# Replacing antibody residues at the interface with a DUF6894 protein

The target was a DUF6894 domain-containing protein from Caulobacter, possibly just one domain of it: MTTFHFDIDSDGAATTEQVDAADAPAAIRQALLLVSEILRDHALCDHTAISLRISVRSQDEQVVWQGSARGLQPVVEDNDVKDPGETRADRPGSNPL

The starting binder was an antibody Fv: VH: QVQLVQSGAEVKKPGASVKVSCKGSGYLFRFFPIHWVRQAPGQRLEWIGEIDPSHGEAKYNQKFKGRVTLTVDISASTAYMELSSLRSEDTAVYYCARTPFKTLPLRPFMIWGQGTLVTVSS VL: DVVMTQSPLSLPVTPGEPASISCRSSQSLLHSDGNTYLNWYLQKPGQSPQLLIYGASNRFSGVPDRFSGSGSGTDFTLKISRVEAEDVGVYYCMQSLQYPYTFGQGTKVEIK

Predicted complex (target, then binder):
């Protein structure tokens, strides 16, 4: 068992968790599962905007993995009437939840 | 499926101790605090305390005057609540509950165990 | 401790009619982070409590939209726009702003 550190920032709230794992792949699997649990809780609590960053650091302070998840509600324009050639498909990242 | 499964009903005499278990499954147990809540017959819900499995730190309702101890066994994905010096007033259903991860500011009790009836007979 | 006071304590209802439950806290539940630490739970007969509303007004996933929470500061309301038979049980408000977390007395909703 080796000690890893998960540096987690979710919507500006930051914490560091100490995690024991057999090796880096095992620590990374735990980090992936933790991200999935955080995202699930956001969905269950109708939190549609999210800015999640996570880093896995080894005992010698090397970052061995990073991940992020980002969901943003786009800014709605004051005027919804557009030129006839424009479609809503031209606004990437616009996700109704 | 995320679940909290609690140990079975207990019958105790005044002055004894009881230890209720709460096994979490379907999620990463070490990252999510476990809360304990009780309900005496016909009474309101009452918060006992919480434990963060990641570092074993617990917070307690002072009403229990140090009679309660919360612990975890991470390898068994199980939280324990021990209540000592039992009184008849401690007869209640005892629940465990889980909150979201600590970076979510609003952390309601999303998942509840089925409850454990503890009866203290005089 | 923060005292949570519910009214009414007993609420007989006719199916299809609205219902309203009041919860008052002895001090503000608004935190400096802008969130209000007030939750609503339903305990159906013979069951564990289940989350309905968190943060005063946010419905938990799977909770029907006939349930709504409102209020701020010290005064909160849970409304059921059209009560159904499955809504019977005891409703509790809870504050999670400061230790110890505390619950209201409960409001028993039952069919007339």
């Amino acid at each position: 068992m080796t000690t890893f550190h998960f540096d987690i920032d979710s919507d500006g709230a930051a914490t560091t968790e100490q995690v024991d794992a057999a090796d880096a792949p095992a620590a990374i699997r735990q980090a992936l599962l933790l991200v999935s649990e955080i995202l699930r809780d956001h969905a269950l609590c109708d939190h549609t905007a999210i800015s999640l960053r996570i880093s896995v650091r080894s005992q010698d302070e090397q970052v061995v993995w990073q991940g992020s998840a980002r969901g943003l509600q786009p800014v709605v324009e004051d005027n919804d009437v557009k030129d006839p050639g424009e479609t809503r498909a031209d606004r990437p990242g616009s996700n109704p939840l | 499926q995320v679940q909290l499964v609690q140990s079975g009903a207990e019958v105790k005499k005044p002055g004894a101790s009881v230890k209720v278990s709460c096994k979490g499954s379907g999620y990463l147990f070490r990252f999510f605090p476990i809360h304990w809540v009780r309900q005496a017959p016909g009474q309101r819900l009452e918060w006992i305390g919480e434990i963060d499995p990641s570092h074993g730190e617990a917070k307690y309702n002072q009403k229990f005057k140090g009679r309660v101890t919360l612990t975890v066994d991470i390898s068994a994905s199980t939280a324990y609540m021990e209540l000592s010096s039992l009184r008849s007033e401690d007869t209640a259903v005892y629940y465990c509950a889980r909150t979201p991860f600590k970076t979510l500011p609003l952390r309601p009790f999303m998942i509840w165990g089925q409850g454990t009836l503890v009866t203290v007979s005089s | 401790d923060v005292v949570m006071t519910q009214s009414p304590l007993s609420l007989p209802v006719t199916p299809g009619e609205p219902a309203s439950i009041s919860c008052r806290s002895s001090q503000s539940l608004l935190h400096s982070d802008g969130n209000t630490y007030l939750n609503w739970y339903l305990q159906k007969p013979g069951q564990s409590p289940q989350l309905l509303i968190y943060g005063a007004s946010n419905r938990f996933s799977g909770v029907p939209d006939r349930f709504s929470g409102s209020g701020s500061g010290t005064d909160f309301t849970l409304k059921i726009s059209r009560v159904e038979a499955e809504d019977v049980g005891v409703y509790y408000c809870m504050q999670s702003l400061q230790y110890p977390y505390t619950f209201g007395q409960g409001t028993k909703v039952e069919i007339k």

The site comprised a strand surface bearing Phe6, Ile8, Thr15, Glu17 and Val19, and a helical stretch that mixed nonpolar Leu33, Leu34, Ile38, Leu44 and Cys45 with acidic Glu37 and Asp41. CDR-H1 and CDR-H3 made most of the starting contacts, while the light chain met Leu44 and Cys45.

Binder residues carry H: or L: for the heavy or light chain and are numbered sequentially along each chain; residues without a prefix belong to the target. All structures were computed, so every effect on binding is a prediction rather than a measurement.

## Design 1: H:R30L/H:F101W

H:R30L/H:F101W left predicted binding about the same as at the start. In CDR-H1, H:Arg30 had only grazed the target, whereas leucine rested against Val19. In CDR-H3, H:Phe101 had spanned strand and helix, touching Ile8, Thr15, Glu17, Leu34 and Ile38. In a shifted pose, tryptophan kept the nonpolar partners and hydrogen-bonded to Ser10 and, through its backbone, Asp41, but gave up Thr15 and Glu17. Gains and losses may have cancelled, and the starting Fv remained the parent sequence.

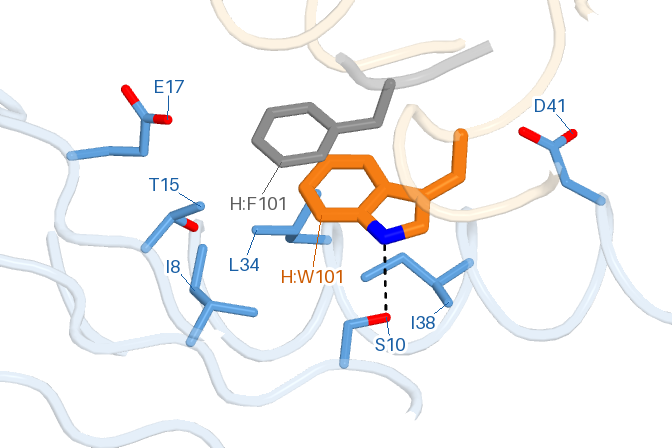
H:F101W is shown near Ile8, Ser10, Leu34 and Ile38, with the old side chain gray, the new one orange and target residues blue. Dashes in these pictures mark polar contacts in a single prediction; a bond that most other predictions lack is treated as absent in the text.

## Design 2: H:F32L/H:F101T

With H:F32L/H:F101T, the binder's predicted hold on the target loosened. H:Phe32 in CDR-H1 had lain against Leu34 and Glu37, but leucine found no lasting partner. H:Thr101 touched Ile38 and Asp41 while losing Leu34 and the strand contacts. The binder shifted, and the smaller side chains probably could not cover the surface that the rings had filled. Neither was kept.

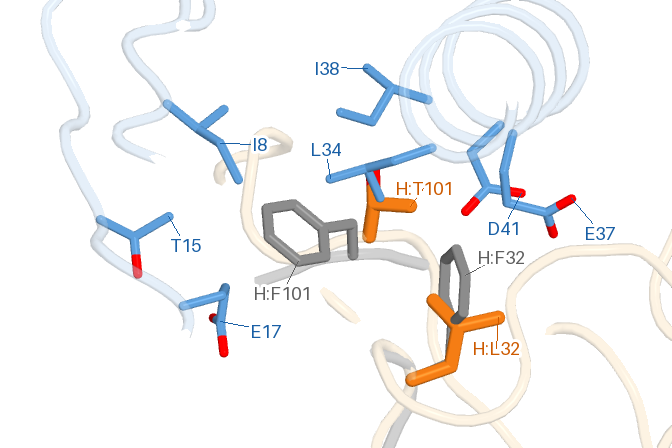
H:F101T and H:F32L are shown with Ile8, Glu17, Leu34, Glu37, Ile38 and Asp41.

## Design 3: H:F31R/H:T103M

The H:F31R/H:T103M variant was predicted to bind far less strongly than the parent sequence. H:Phe31 in CDR-H1 had nestled among Phe6, Glu17, Val19 and Leu34, and H:Thr103 in CDR-H3 against Ser10 and Ala13. The variant could not be placed reliably, so its contacts were unknown. A charge in that largely nonpolar patch was a plausible cause, although the longer methionine may have contributed. Both were dropped.

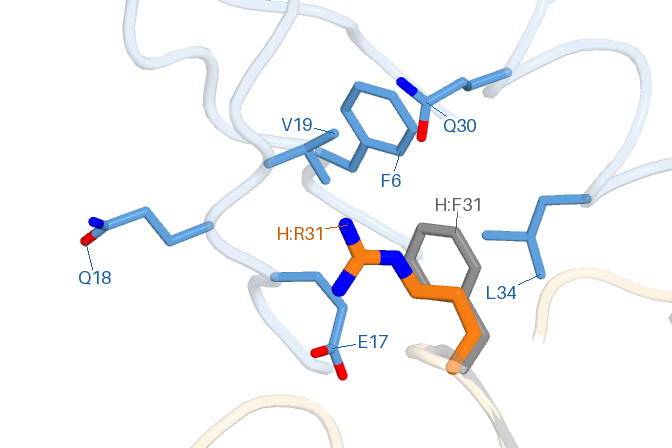
H:F31R is laid onto the earlier design's pose beside Phe6, Glu17, Val19 and Leu34.

## Design 4: H:R30Q/H:F101Y

Variant H:R30Q/H:F101Y gave a predicted gain in affinity. H:Tyr101 preserved the ring's packing against Ile8, Glu17, Leu34 and Ile38 and added hydrogen bonds to Thr15 and Glu17. Tyrosine suits such a boundary, offering a ring to nonpolar neighbours and a hydroxyl to polar ones. H:Gln30, like the arginine before it, only brushed the target, making tyrosine the likelier contributor, though it was not tested alone. Both replacements entered the parent sequence.

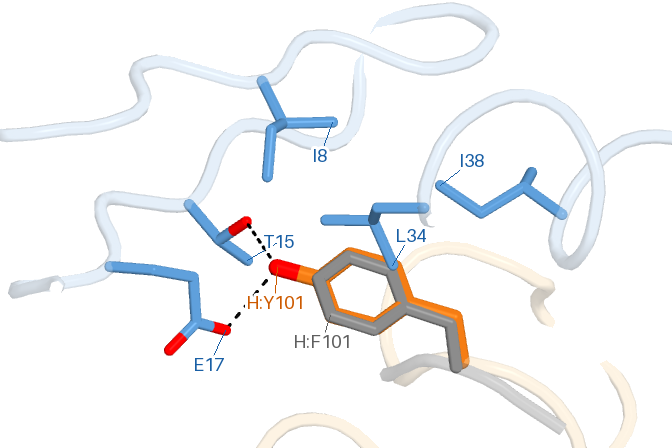
H:F101Y is shown among Ile8, Thr15, Glu17, Leu34 and Ile38.

## Design 5: H:L28Q/L:S61N

H:L28Q/L:S61N made predicted binding stronger. In the parent sequence, H:Leu28 of CDR-H1 had touched Leu33, Leu34 and Glu37, with a hydrogen bond from its backbone to Glu37. After a shift in pose, glutamine retained only Leu33. In CDR-L2, L:Asn61 repeated serine's packing and backbone-to-backbone hydrogen bond with Leu44. These contacts did not explain the improvement. Both replacements were carried forward.

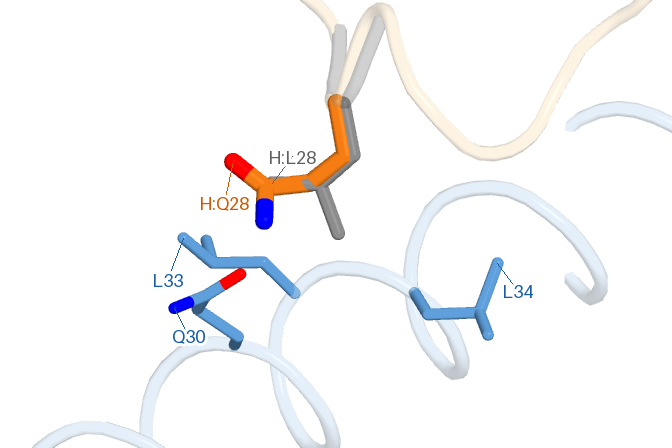
H:L28Q is shown near Gln30, Leu33 and Leu34, with the old binder laid onto the new pose.

## Design 6: H:F31Y/L:N39K

With H:F31Y/L:N39K, the modelled grip on the target slackened. H:Tyr31 kept phenylalanine's partners and added a hydrogen bond to Gln30 as the pose moved. Position L:39 in CDR-L1 had no stable target contact before or after. The cost may have come from accommodating the hydroxyl or from lysine disturbing the antibody itself. An added hydrogen bond did not guarantee a better design, and the parent sequence stood.

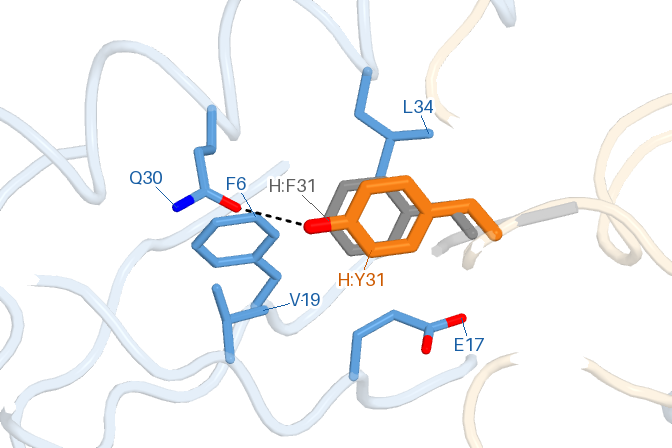
H:F31Y is shown with Phe6, Glu17, Val19, Gln30 and Leu34.

## Design 7: H:Q28F/H:L104N

In the models, H:Q28F/H:L104N seemed to bind much less strongly than the parent sequence. H:Phe28 kept Leu33 and also reached Gln30. In CDR-H3, H:Leu104 had leaned on His42, whereas asparagine merely skimmed Cys45 in an altered pose. Losing nonpolar packing at His42 may have hurt, but its effect could not be separated from that of the bulky ring at H:28. The pair was discarded.

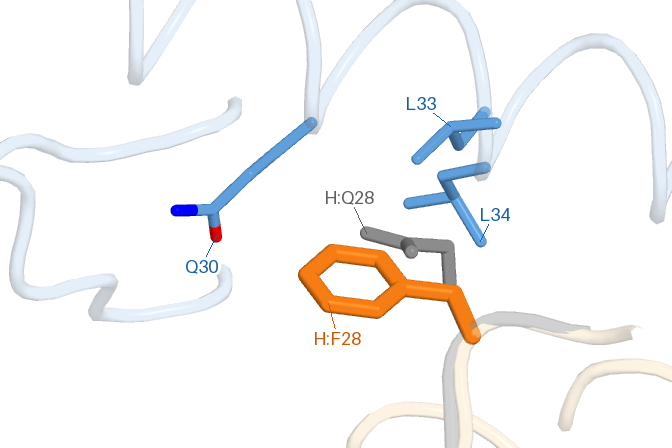
H:Q28F is shown beside Gln30, Leu33 and Leu34.

## Design 8: H:A58T/L:Y101W

Variant H:A58T/L:Y101W brought a rise in predicted affinity. L:Tyr101 in CDR-L3 had lacked a steady partner, but the larger tryptophan reached Gly93 in the target's C-terminal loop. Glycine leaves its backbone accessible to a flat ring, which may have helped. Neither residue at H:58 in CDR-H2 engaged the target consistently.

The pose also adjusted: H:Gln28 gained a hydrogen bond to Glu37, H:Met110 met Cys45, and H:Tyr101 traded its Thr15 hydrogen bond for packing. The benefit could therefore have been partly indirect. This design became the parent sequence.

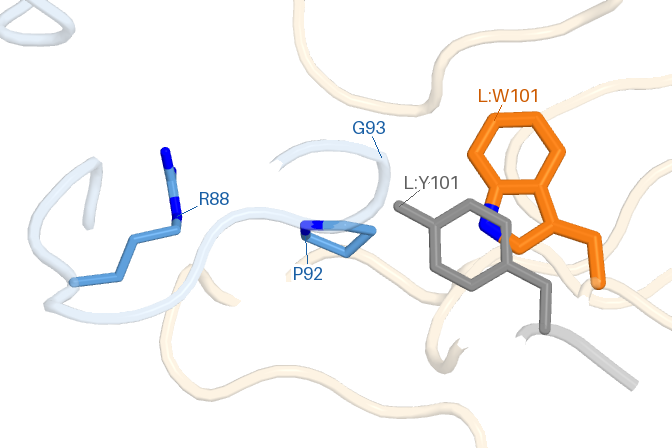
L:Y101W is shown with Arg88, Pro92 and Gly93.

## Design 9: H:Q28T/L:N35Y

H:Q28T/L:N35Y weakened predicted binding. By now H:Gln28 lay against Leu33 and Glu37 and hydrogen-bonded to Glu37 and the backbone of Gln30. Threonine preserved only the hydrogen bonding to Glu37, perhaps because it was too short for the rest. In CDR-L1, L:Tyr35 made glancing contact with Arg88 and Arg91 where asparagine had made nothing lasting. A new salt bridge between L:Asp33 and Arg91 did not rescue the design, which was set aside.

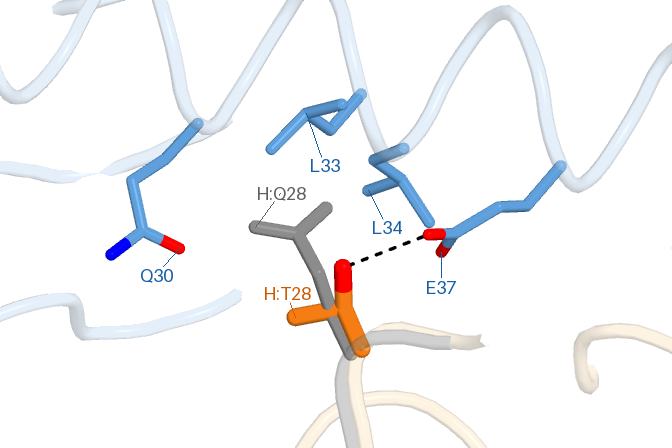
H:Q28T is shown alongside Gln30, Leu33, Leu34 and Glu37.

## Design 10: H:F31S/H:M110G

With H:F31S/H:M110G, the computed hold on the target loosened sharply. Serine removed the ring that had faced Phe6, Val19 and Leu34, while glycine removed the CDR-H3 side chain that had covered Asp41, Leu44 and Cys45. No trustworthy pose emerged. Stripping packing from separate parts of the site at once probably left too little support, and neither replacement was retained.

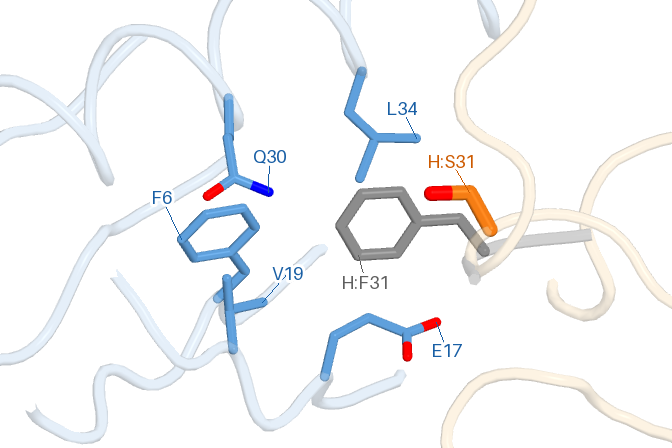
H:F31S is laid onto the earlier design's pose near Phe6, Glu17, Val19 and Leu34.

## Design 11: H:Q30H/L:F60E

The H:Q30H/L:F60E variant was expected to bind far more weakly than the parent sequence. L:Phe60 in CDR-L2 had covered Leu44 and Cys45, but glutamate scarcely reached Leu44. A carboxylate is a poor match for such nonpolar groups, which may explain the decline. H:His30 turned a marginal contact with the target's Gln30 into a hydrogen bond, yet H:Gln28 lost hydrogen bonds to Gln30 and Glu37. The parent sequence was kept.

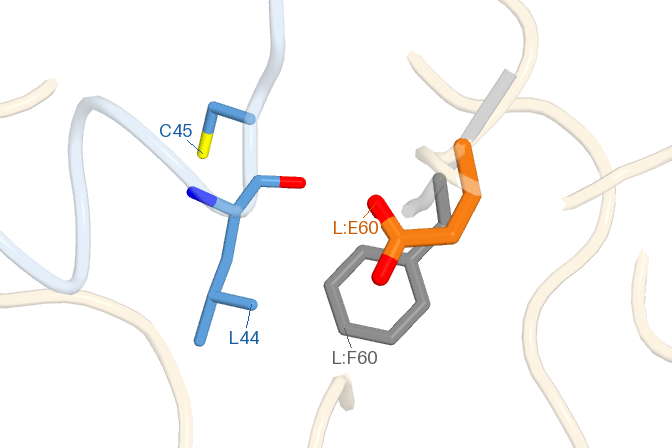
L:F60E is shown next to Leu44 and Cys45.

## Design 12: H:F31N/H:F32I

Variant H:F31N/H:F32I led to a large loss of predicted affinity. H:Asn31 held on to Leu34 and hydrogen-bonded to Glu37, but abandoned Phe6, Glu17 and Val19. H:Ile32 lost Leu34 and Glu37 and only grazed Asp41. The binder moved, and H:Tyr101 lost its hydrogen bond to Glu17. This suggested that the adjacent phenylalanines helped position other contacts, and both stayed in the parent sequence.

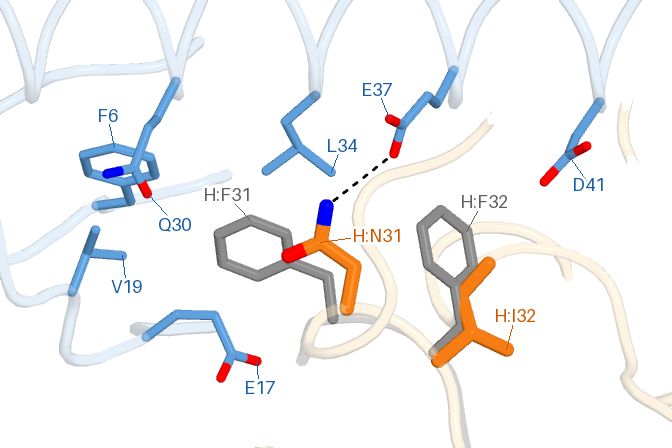
H:F31N and H:F32I are shown with Phe6, Glu17, Val19, Leu34, Glu37 and Asp41.

## Design 13: H:F32R/H:K59H

H:F32R/H:K59H made modelled binding weaker. H:Arg32 exchanged the ring's packing on Leu34 and Glu37 for salt bridges to Glu37 and Asp41. In CDR-H2, histidine lost lysine's contact with Asn95, and in the shifted pose H:Thr103 left Ala13 and Thr15. Charged groups must shed water to pair, so the new bridges may not have repaid the lost packing. Neither replacement was adopted.

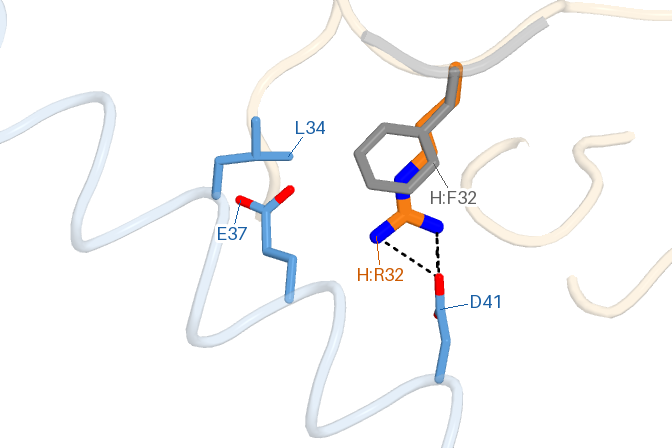
H:F32R is shown with Leu34, Glu37 and Asp41.

## Design 14: H:L104F/L:D33N

With H:L104F/L:D33N, the predicted hold was essentially unchanged. H:Phe104 maintained leucine's contact with His42 and extended to Cys45 and His47. In CDR-L1, neutral asparagine gave up the salt bridge from L:Asp33 to Arg88. Broader packing may have offset the missing charge pair, or both effects may have been small. The parent sequence remained in place.

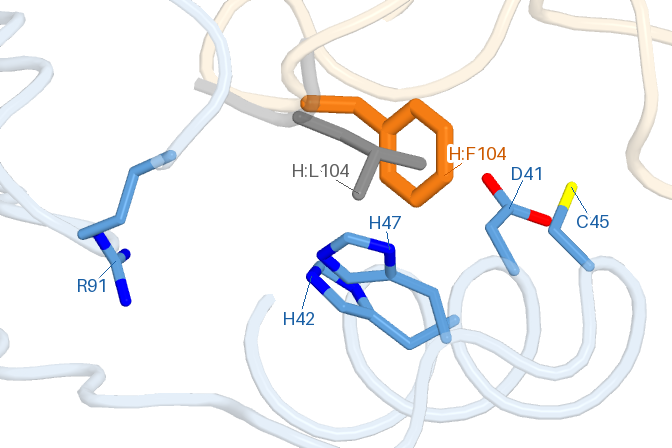
H:L104F is shown near His42, Cys45 and His47.

## Design 15: H:F31W/L:S96F

In the predictions, H:F31W/L:S96F appeared to bind far less strongly than the parent sequence. H:Trp31 touched the same residues as phenylalanine, but H:Phe32 lost Leu34 and H:Gln28 lost a hydrogen bond to Glu37, hinting that the larger ring crowded its neighbours. In CDR-L3, L:Ser96 had brushed Pro92 and Gly93, whereas phenylalanine made no persistent contact. Either enlargement could have been responsible, and both were rejected.

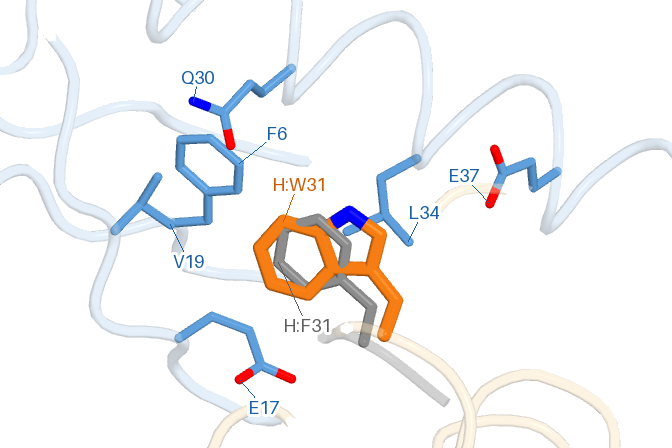
H:F31W is shown among Phe6, Glu17, Val19, Leu34 and Glu37.

## The final design and what the target wants

The best overall was design 8: VH: QVQLVQSGAEVKKPGASVKVSCKGSGYQFQFFPIHWVRQAPGQRLEWIGEIDPSHGETKYNQKFKGRVTLTVDISASTAYMELSSLRSEDTAVYYCARTPYKTLPLRPFMIWGQGTLVTVSS VL: DVVMTQSPLSLPVTPGEPASISCRSSQSLLHSDGNTYLNWYLQKPGQSPQLLIYGASNRFNGVPDRFSGSGSGTDFTLKISRVEAEDVGVYYCMQSLQYPWTFGQGTKVEIK

It carried H:L28Q/H:R30Q/H:A58T/H:F101Y/L:S61N/L:Y101W and was predicted to bind far better than the starting Fv. Its confidently modelled interface covered the strands and helix and extended to the loop from Arg88 to Asn95.

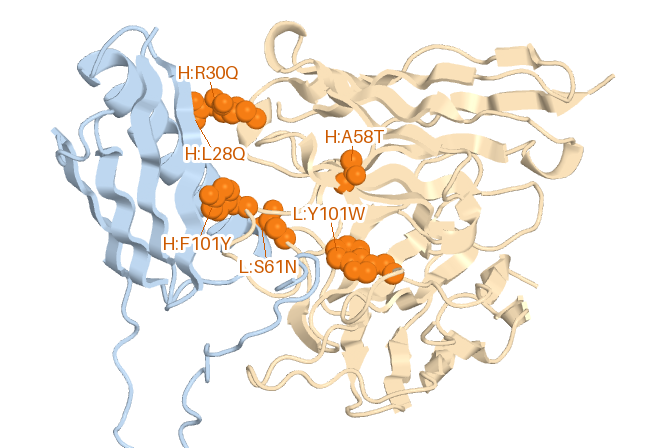
The whole final complex is shown with the target pale blue, the binder pale orange and side chains that differ from the start as orange spheres.

The predictions favored an aromatic core around Leu34: phenylalanine at H:31 and H:32, and tyrosine at H:101, where a hydroxyl could reach Glu17. They also favored glutamine at H:28 beside Glu37, tryptophan at L:101 against Gly93, leucine or phenylalanine at H:104 against His42, and nonpolar H:Met110 and L:Phe60 over Leu44 and Cys45. Salt bridges from H:Arg98 to Asp41 and H:Lys102 to Glu17 appeared in both the starting and final models, though neither position was varied.

Because replacements came in pairs, these preferences remain inferences. The predictions argued against changing H:Phe31, even to another aromatic, against shrinking the core rings, and against trading nonpolar packing for charged or small polar side chains, even when a new hydrogen bond or salt bridge formed.